A binder for this site on an XRE family transcriptional regulator from Eubacteriales faced a mixed chemical problem. Leucine and valine side chains lay among amides, charged groups and exposed backbone, so it had to cover the greasy parts without leaving the polar ones buried and unpaired.

Target: MIELGEKLKALRTENHLRQDQVARLVNVEKSSISMYETGMRQPSYTTLVRLADVFNVTTDYLLGRKNSSPLDLSGLTAAEAEMINQLVASMTDKNRKLEELKR

Starting nanobody (VHH): QVQLQESGGGLVQPGGSLRLSCAASGFTFSDANMRWYRQAPGEEREFVAFIFKSGDVPNYADSVKGRFTISRDNGKNTLYLQMNSLKPEDTAVYFCVANQRYSPNSWGQGTQVTVSS

In silico complex, binder last:
Amino acid sequence: MIELGEKLKALRTENHLRQDQVARLVNVEKSSISMYETGMRQPSYTTLVRLADVFNVTTDYLLGRKNSSPLDLSGLTAAEAEMINQLVASMTDKNRKLEELKR
Amino acid sequence: QVQLQESGGGLVQPGGSLRLSCAASGFTFSDANMRWYRQAPGEEREFVAFIFKSGDVPNYADSVKGRFTISRDNGKNTLYLQMNSLKPEDTAVYFCVANQRYSPNSWGQGTQVTVSS
Repeated sequence: MIELGEKLKALRTENHLRQDQVARLVNVEKSSISMYETGMRQPSYTTLVRLADVFNVTTDYLLGRKNSSPLDLSGLTAAEAEMINQLVASMTDKNRKLEELKR
Repeated sequence: QVQLQESGGGLVQPGGSLRLSCAASGFTFSDANMRWYRQAPGEEREFVAFIFKSGDVPNYADSVKGRFTISRDNGKNTLYLQMNSLKPEDTAVYFCVANQRYSPNSWGQGTQVTVSS
């Protein structure tokens, strides 16, 4: 996937890393990183997880599924978690309406 | 506010040792991957060492492997770099870097290490 390769290159360059350095961090050949960045090959799911760990992002972020920062709600009661979910929905709706007004 | 403050740099003779420290505040240290970078005059920043938030096996640039050891103490919110068998080419400003989830990397101000006869 071309979009994954572009994200990998952006993350690598933002972190001032060469392709060989990323390859070492995720235990693949340098040529593999080059192929991932150009879209010639796709990383295995194992390598994708390692890449996500190195850059401290989710695999969903790398795959472009969603640009969100998930909250850890595991310490909350069910009622508390529902309150947080409702707050997020309200703020998201407010932001969407504000963007519509800018049109 | 994220703060990273390096210390422990200085002038040392070739073959000597230094231990750099990076005191961290303003974020959950145990949730961040930590790195050391260095920059010599007229050169671009260079990766030195990496340690996962879990404290798993550290990773090093080839130029420092076997001589440098990265470690972290989550109880003290401190990152360390033990530098042994120092060489003139290790002369640089050394930066502590914090990689928090979904955040741009946070950089310290750096500490100067000079290896000279």

All structures and binding changes here were computed predictions, not lab measurements. Numbering is sequential along each chain, with no antibody scheme. Every swap was in the binder, and each trial was compared with the parent, meaning the best design up to that point.

## Trial 1: D31E+Q100Y

The binder's D31 (CDR1) and Q100 (CDR3) both only grazed target N56. With the two swaps, predicted binding was essentially unchanged, and the starting design remained the parent. E31 hydrogen-bonded to N56 through its own backbone, Y100 stayed marginal, and binder R101 stopped resting against N56. The gain and loss may have offset each other.

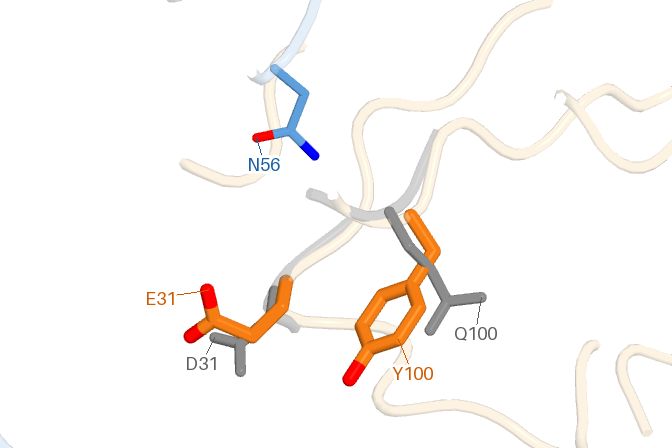
D31E+Q100Y near target N56, with old side chains in gray, new ones in orange and target residues in blue. In every panel, a dashed line is a polar contact in that particular model; the text counts only contacts that most of the models share.

## Trial 2: F52I+N105D

F52 in CDR2 lay against target D53 and V54, while N105 in CDR3 hydrogen-bonded to target N15. The modelled interaction stayed about level, and neither swap was kept. The variant could not be placed reliably, so how the branched isoleucine or the new carboxylate sat was unknown.

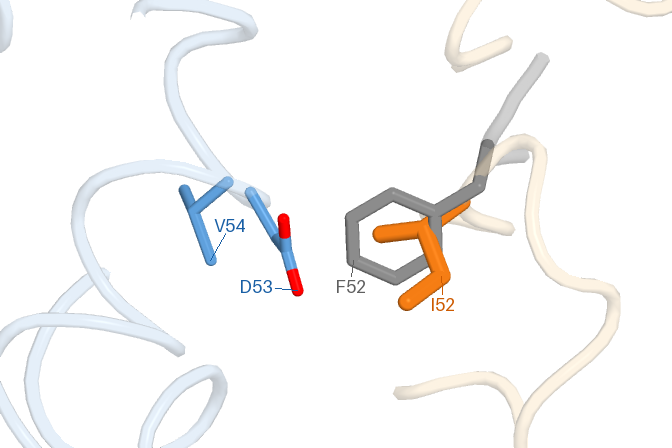
F52I beside target D53 and V54.

## Trial 3: F52H

Here a smaller, polar ring replaced the phenyl covering target D53 and V54. Predicted binding hardly moved, and F52 stayed. In a shifted pose, H52 touched target L25 and V54 and hydrogen-bonded to the V54 backbone. Binder F47, F50 and K53 gained contacts, but N33, R35 and Y37 lost their hydrogen bonds to target backbone, which suggested a roughly even trade.

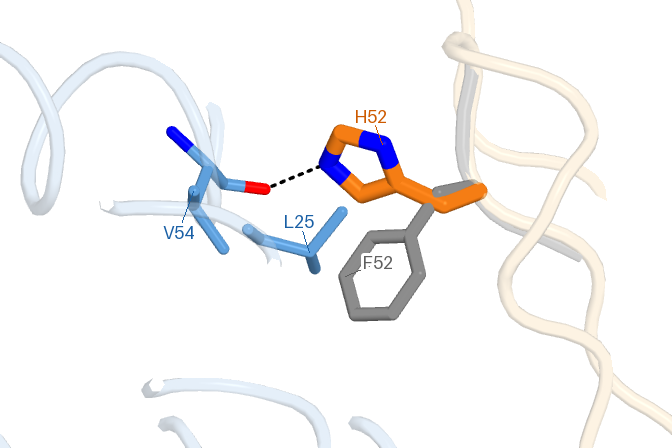
F52H with target L25 and V54, the old binder superimposed on the new pose.

## Trial 4: F50Y+Y102W

F50 in CDR2 rested on target L25. Y102 in CDR3 hydrogen-bonded to target T58 and lay against Y61, S69 and P70. The variant was predicted to bind about as well as the parent and was set aside. Y50 kept L25 and added packing and a hydrogen bond at target V54. W102 gave up T58 and Y61, settling along target S68, S69 and P70 with a hydrogen bond to S69. Opposing effects of the two swaps could have been hidden.

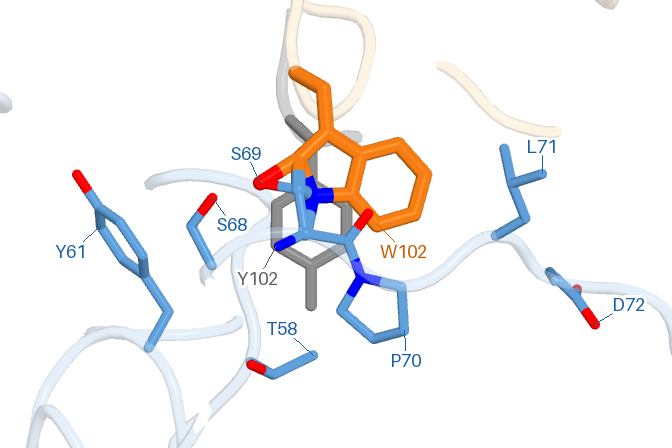
Y102W among target T58, Y61 and the stretch from S68 to D72.

## Trial 5: N99Y

N99 in CDR3 used its backbone to hydrogen-bond to target N56. With tyrosine there, the modelled interaction got weaker, and the swap was dropped. No dependable pose emerged. Tyrosine offers the same backbone groups, so the cost plausibly came from fitting a large ring where a compact amide had been.

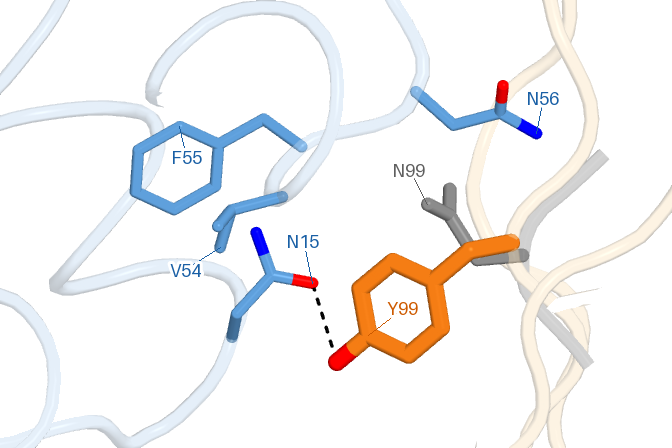
N99Y near target N15, V54, F55 and N56.

## Trial 6: F50K

Lysine replaced the CDR2 phenylalanine that covered target L25. Predicted binding was reduced, so F50 remained. The new contacts were uncertain, but a charged amine is costly to strip of water and was probably a poor partner for leucine.

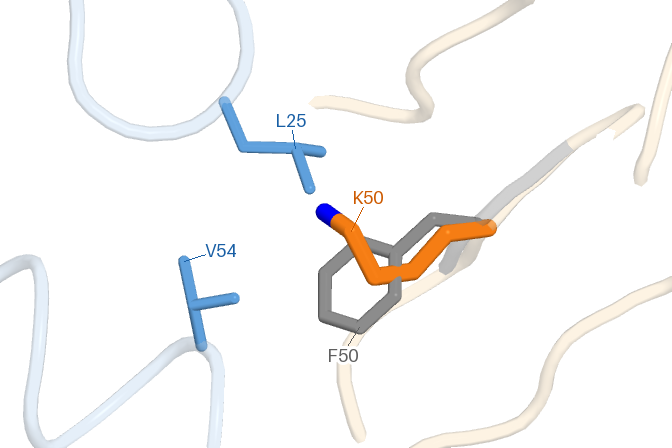
F50K by target L25 and V54, the variant superimposed on the parent's pose.

## Trial 7: N105K

The CDR3 amide that hydrogen-bonded to target N15 became a long, positive side chain. This made no real difference to predicted binding and was not carried forward. The lysine's placement was unresolved, though the result hinted that the original amide was dispensable.

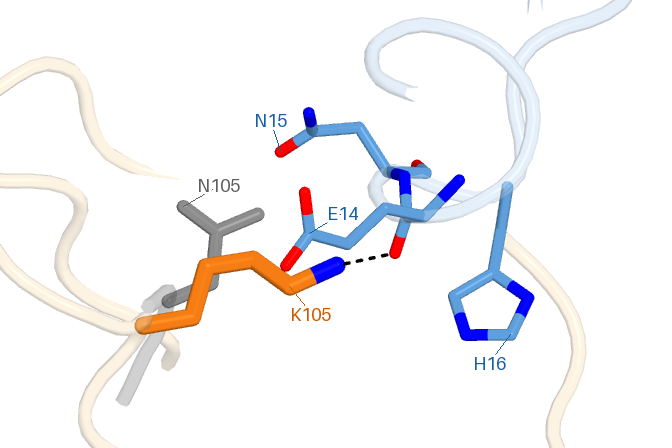
N105K beside target E14, N15 and H16.

## Trial 8: N33R

N33 in CDR1 hydrogen-bonded to the backbone of target D53. The arginine variant was predicted to bind worse and was discarded. Without a trustworthy pose the reason was a guess: arginine may have been too long for a spot where asparagine already reached the target's main chain.

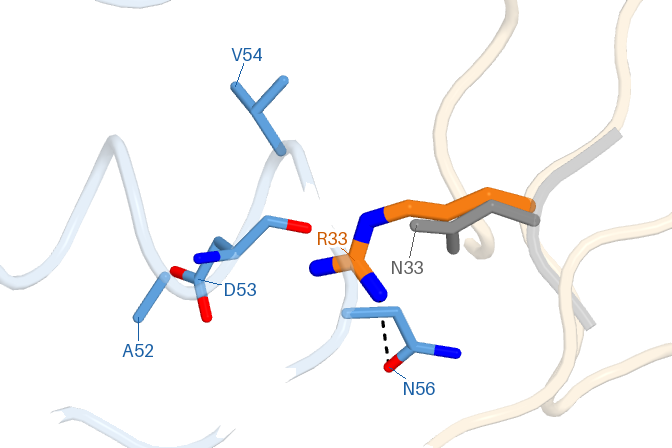
N33R near target A52, D53, V54 and N56.

## Trial 9: N105D

This swap from trial 2 now came alone, again altering a hydrogen-bond partner of target N15. Predicted binding was about the same, and the parent stood. D105 only brushed target E14 and N15, and binder R35 lost its bond to the target V54 backbone. The hydrogen bond from position 105 again seemed to be worth little.

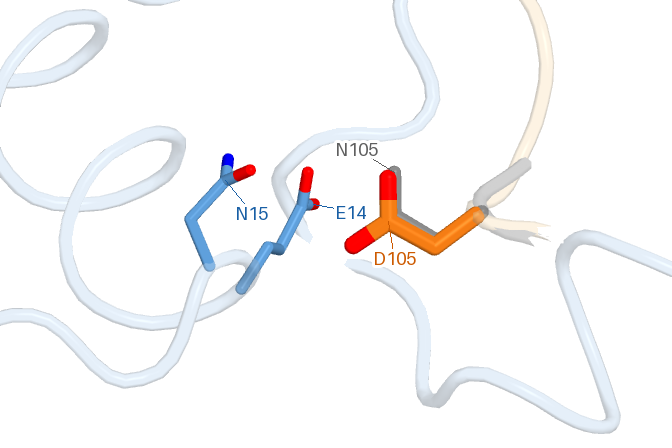
N105D with target E14 and N15, the old binder superimposed on the new pose.

## Trial 10: R35K+R101V

R35 in CDR1 leaned on target N15 and hydrogen-bonded to both N15 and the V54 backbone. R101 in CDR3 lay against target N56. The modelled interaction held steady, and the pair was not kept. K35 retained only the N15 hydrogen bond, while V101 still touched N56. Among other adjustments, binder Y102 left target S69 and gained a main-chain bond with N56. Neither arginine appeared essential when its replacement preserved part of its role.

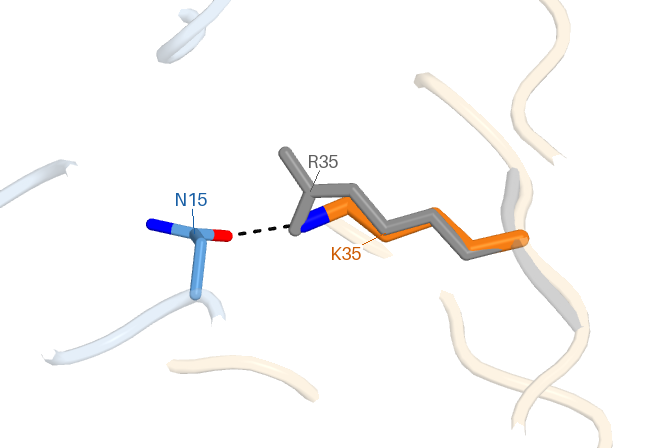
R35K at target N15, the old binder superimposed on the new pose.

## Trial 11: Q100R

Q100 in CDR3 made only glancing contact with target N56. With arginine, predicted binding was improved, and this design became the parent. R100 also just skimmed N56, and binder R101 lost its packing there, so the contacts did not explain the gain. Longer-range electrostatics or an effect on loop shape were possibilities.

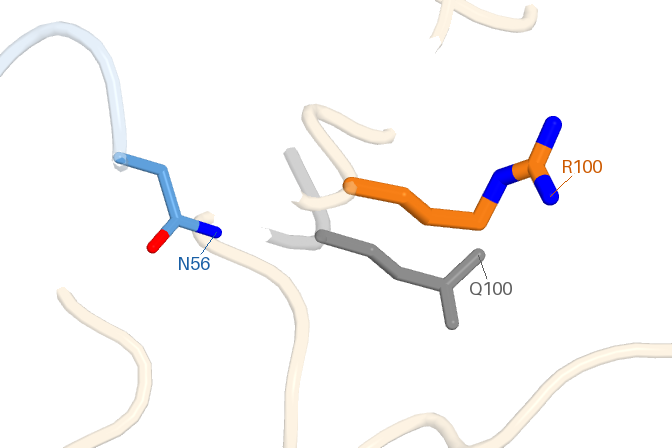
Q100R next to target N56.

## Trial 12: F52Y+N99E

Binder F52 sat on target D53 and V54, and the backbone of binder N99 bonded to target N56. The modelled interaction got much weaker, and both swaps were rejected. No reliable pose was available. Trial 5 made position 99 the likelier culprit, perhaps through a carboxylate pressed near target backbone, but the added hydroxyl at 52 could not be cleared.

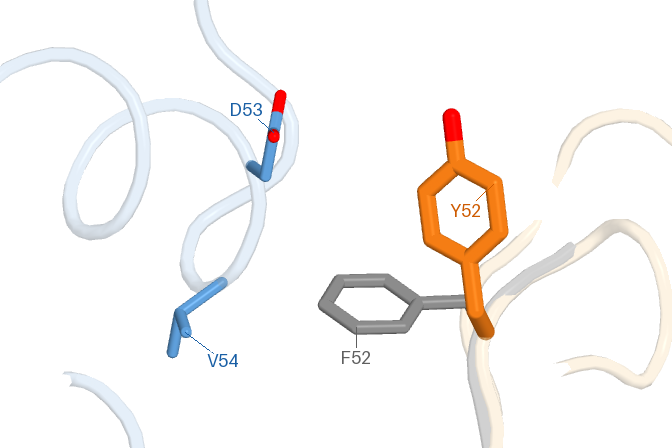
F52Y by target D53 and V54, the variant superimposed on the parent's pose.

## Trial 13: A32G

A32 in CDR1 was at the edge of contact with target N56. Removing its methyl group left predicted binding about unchanged, and alanine was retained. G32 had no consistent contact with the target, so the methyl had probably contributed little.

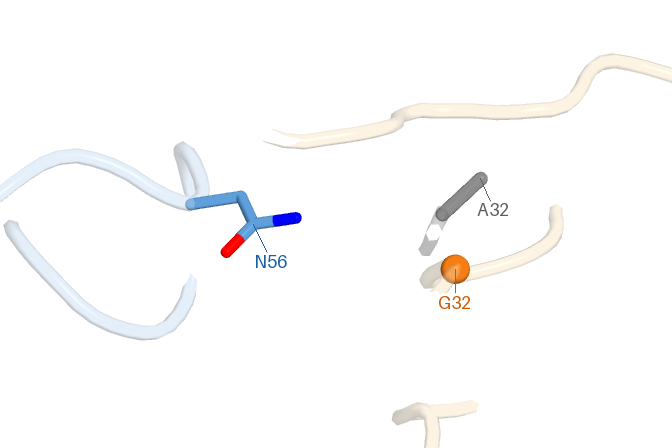
A32G near target N56.

## Trial 14: N99S

A smaller polar residue replaced the CDR3 asparagine whose backbone bonded to target N56. Predicted binding was reduced, and N99 stayed. Serine's contacts could not be assigned with confidence. Since a larger and a smaller residue had both fared worse, crowding alone seemed an unlikely explanation, and the amide's particular reach and bonding probably mattered.

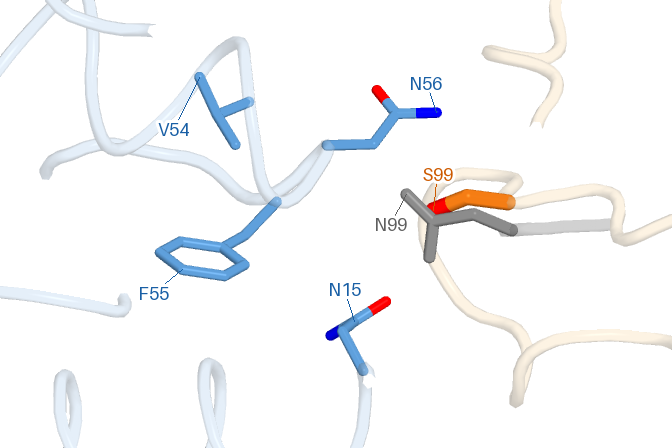
N99S with target N15, V54, F55 and N56.

## Trial 15: S54D+Y102L

Binder S54 in CDR2 had no lasting target contact, and in this parent Y102 lay on target S69 and P70. The pair was predicted to bind better and joined R100 in the new parent. Binder D54 stayed out of contact. L102 nestled against target V57, Y61 and S69 and made a backbone-to-backbone hydrogen bond with N56, while binder N99 gained a bond to the target F55 backbone. An aliphatic residue may have let CDR3 seat more closely, although neither swap was tested alone.

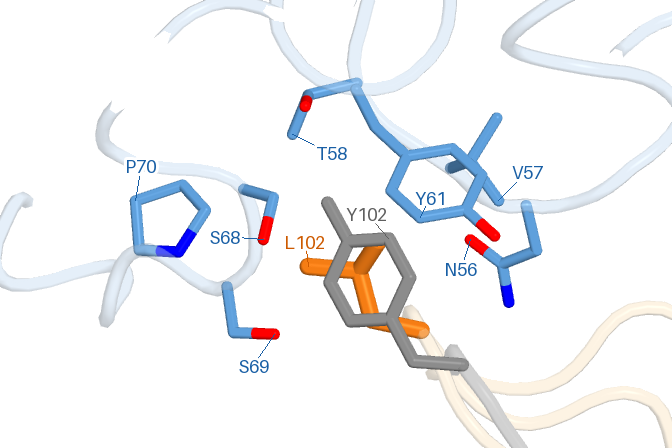
Y102L among target N56, V57, Y61, S69 and P70.

## Trial 16: N105L

N105 in CDR3 still hydrogen-bonded to target N15, and leucine offered a nonpolar side chain of similar size. The modelled interaction got stronger, and the swap was carried forward. L105 lay against N15, and binder framework residue R45 gained a hydrogen bond to target H16. Given the neutral results with lysine and aspartate, this spot seemed to reward nonpolar packing more than polar pairing, which must compete with water.

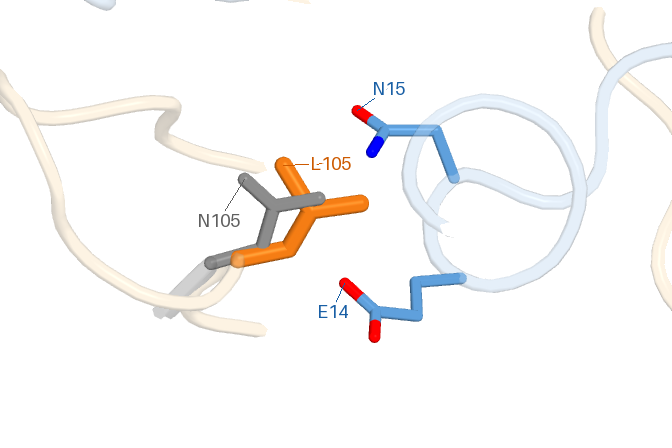
N105L beside target E14 and N15.

## Trial 17: F50Y+N99S

Binder F50 now covered target L25 and V54. Binder N99 bonded to the target F55 backbone and, through its own backbone, to N56. Predicted binding was sharply reduced, and the parent was kept. Y50 preserved the packing and added a bond to the V54 backbone, whereas S99 held N56 but lost F55. Elsewhere, losses included the bonds from binder D31 to target N56 and from binder R45 to target H16. Trial 14 pointed to serine as the likelier cause, though tyrosine may have contributed.

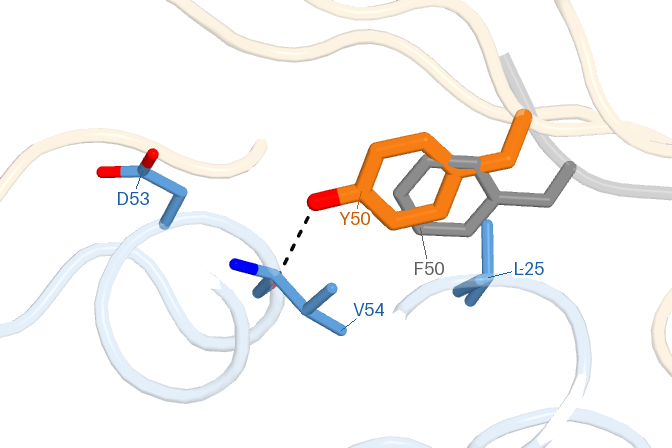
F50Y with target L25, D53 and V54.

## Trial 18: R100S

Serine replaced the CDR3 arginine, which scarcely reached target N56. The variant was predicted to bind far worse, so R100 remained. S100 was just as peripheral, but binder Y37 lost its packing on target N15, and binder N99 lost its bond to the target F55 backbone. Arginine may have supported the interface indirectly, in a way that glutamine, tyrosine and serine apparently did not.

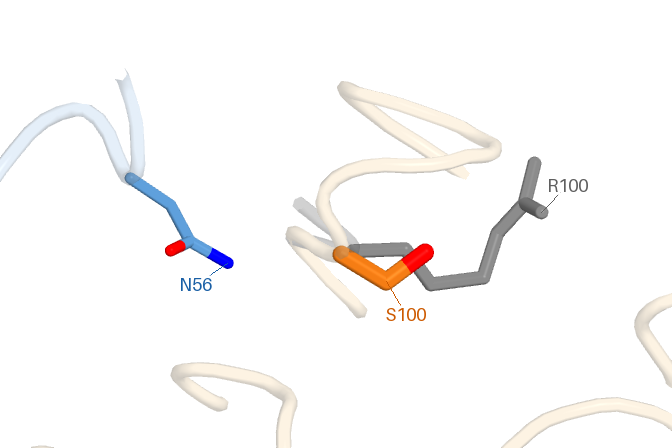
R100S next to target N56.

## Trial 19: D56S+L102M

Binder D56 in CDR2 made no persistent target contact. Binder L102 touched target V57 and Y61 and shared a main-chain hydrogen bond with target N56. Predicted binding was improved, and both swaps were kept. Binder S56 remained out of contact, while M102 preserved leucine's interactions and also reached target S69. Binder P58 took over from N59 against target L25, and binder K65 came near the similarly charged target R24. Methionine's flexible reach may have helped, but so may removing a charge from CDR2.

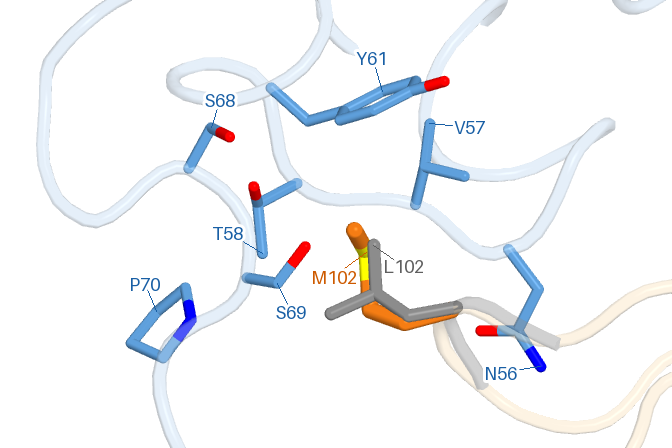
L102M among target N56, V57, Y61 and S69.

## The best design and what the predictions favored

The best design came from trial 19 and carried S54D+D56S+Q100R+Y102M+N105L. It was predicted to bind far better than the start, with a confidently modelled interface.

Final sequence: QVQLQESGGGLVQPGGSLRLSCAASGFTFSDANMRWYRQAPGEEREFVAFIFKDGSVPNYADSVKGRFTISRDNGKNTLYLQMNSLKPEDTAVYFCVANRRMSPLSWGQGTQVTVSS

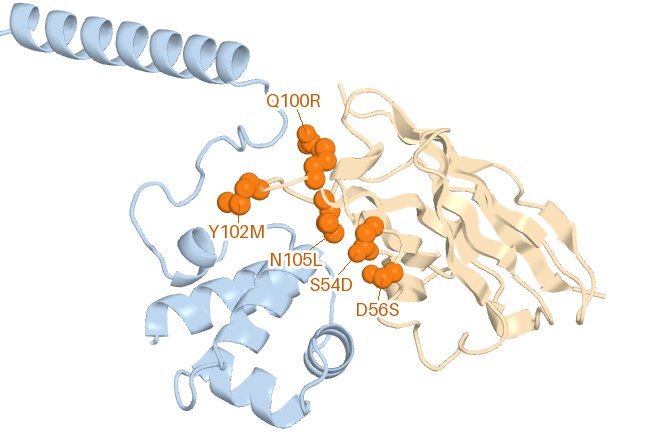
The whole final complex, with the target in pale blue, the binder in pale orange and side chains changed from the start as orange spheres.

The predictions favored hydrogen bonds along the target's D53 to N56 segment, supplied by binder D31, N33, K53, N99 and the backbone of M102. Asparagine was preferred at 33 and especially at 99, where every variant carrying a replacement fared worse. Arginine was favored at 100 despite its minimal direct contact.

Around those bonds, the models favored nonpolar cover. Binder F50 and F52 lay over target L25 and V54, F47 met target L17 and Q21, and Y37 and W107 met target H16, with binder D62 adding a salt bridge to target R24. Leucine suited position 105, against target N15. Methionine or leucine appeared to suit 102, against target V57 and Y61, although each arrived with a CDR2 swap.

The changes to avoid, by these predictions, were lysine at 50, arginine at 33, serine in place of R100, and giving up the asparagine at 99.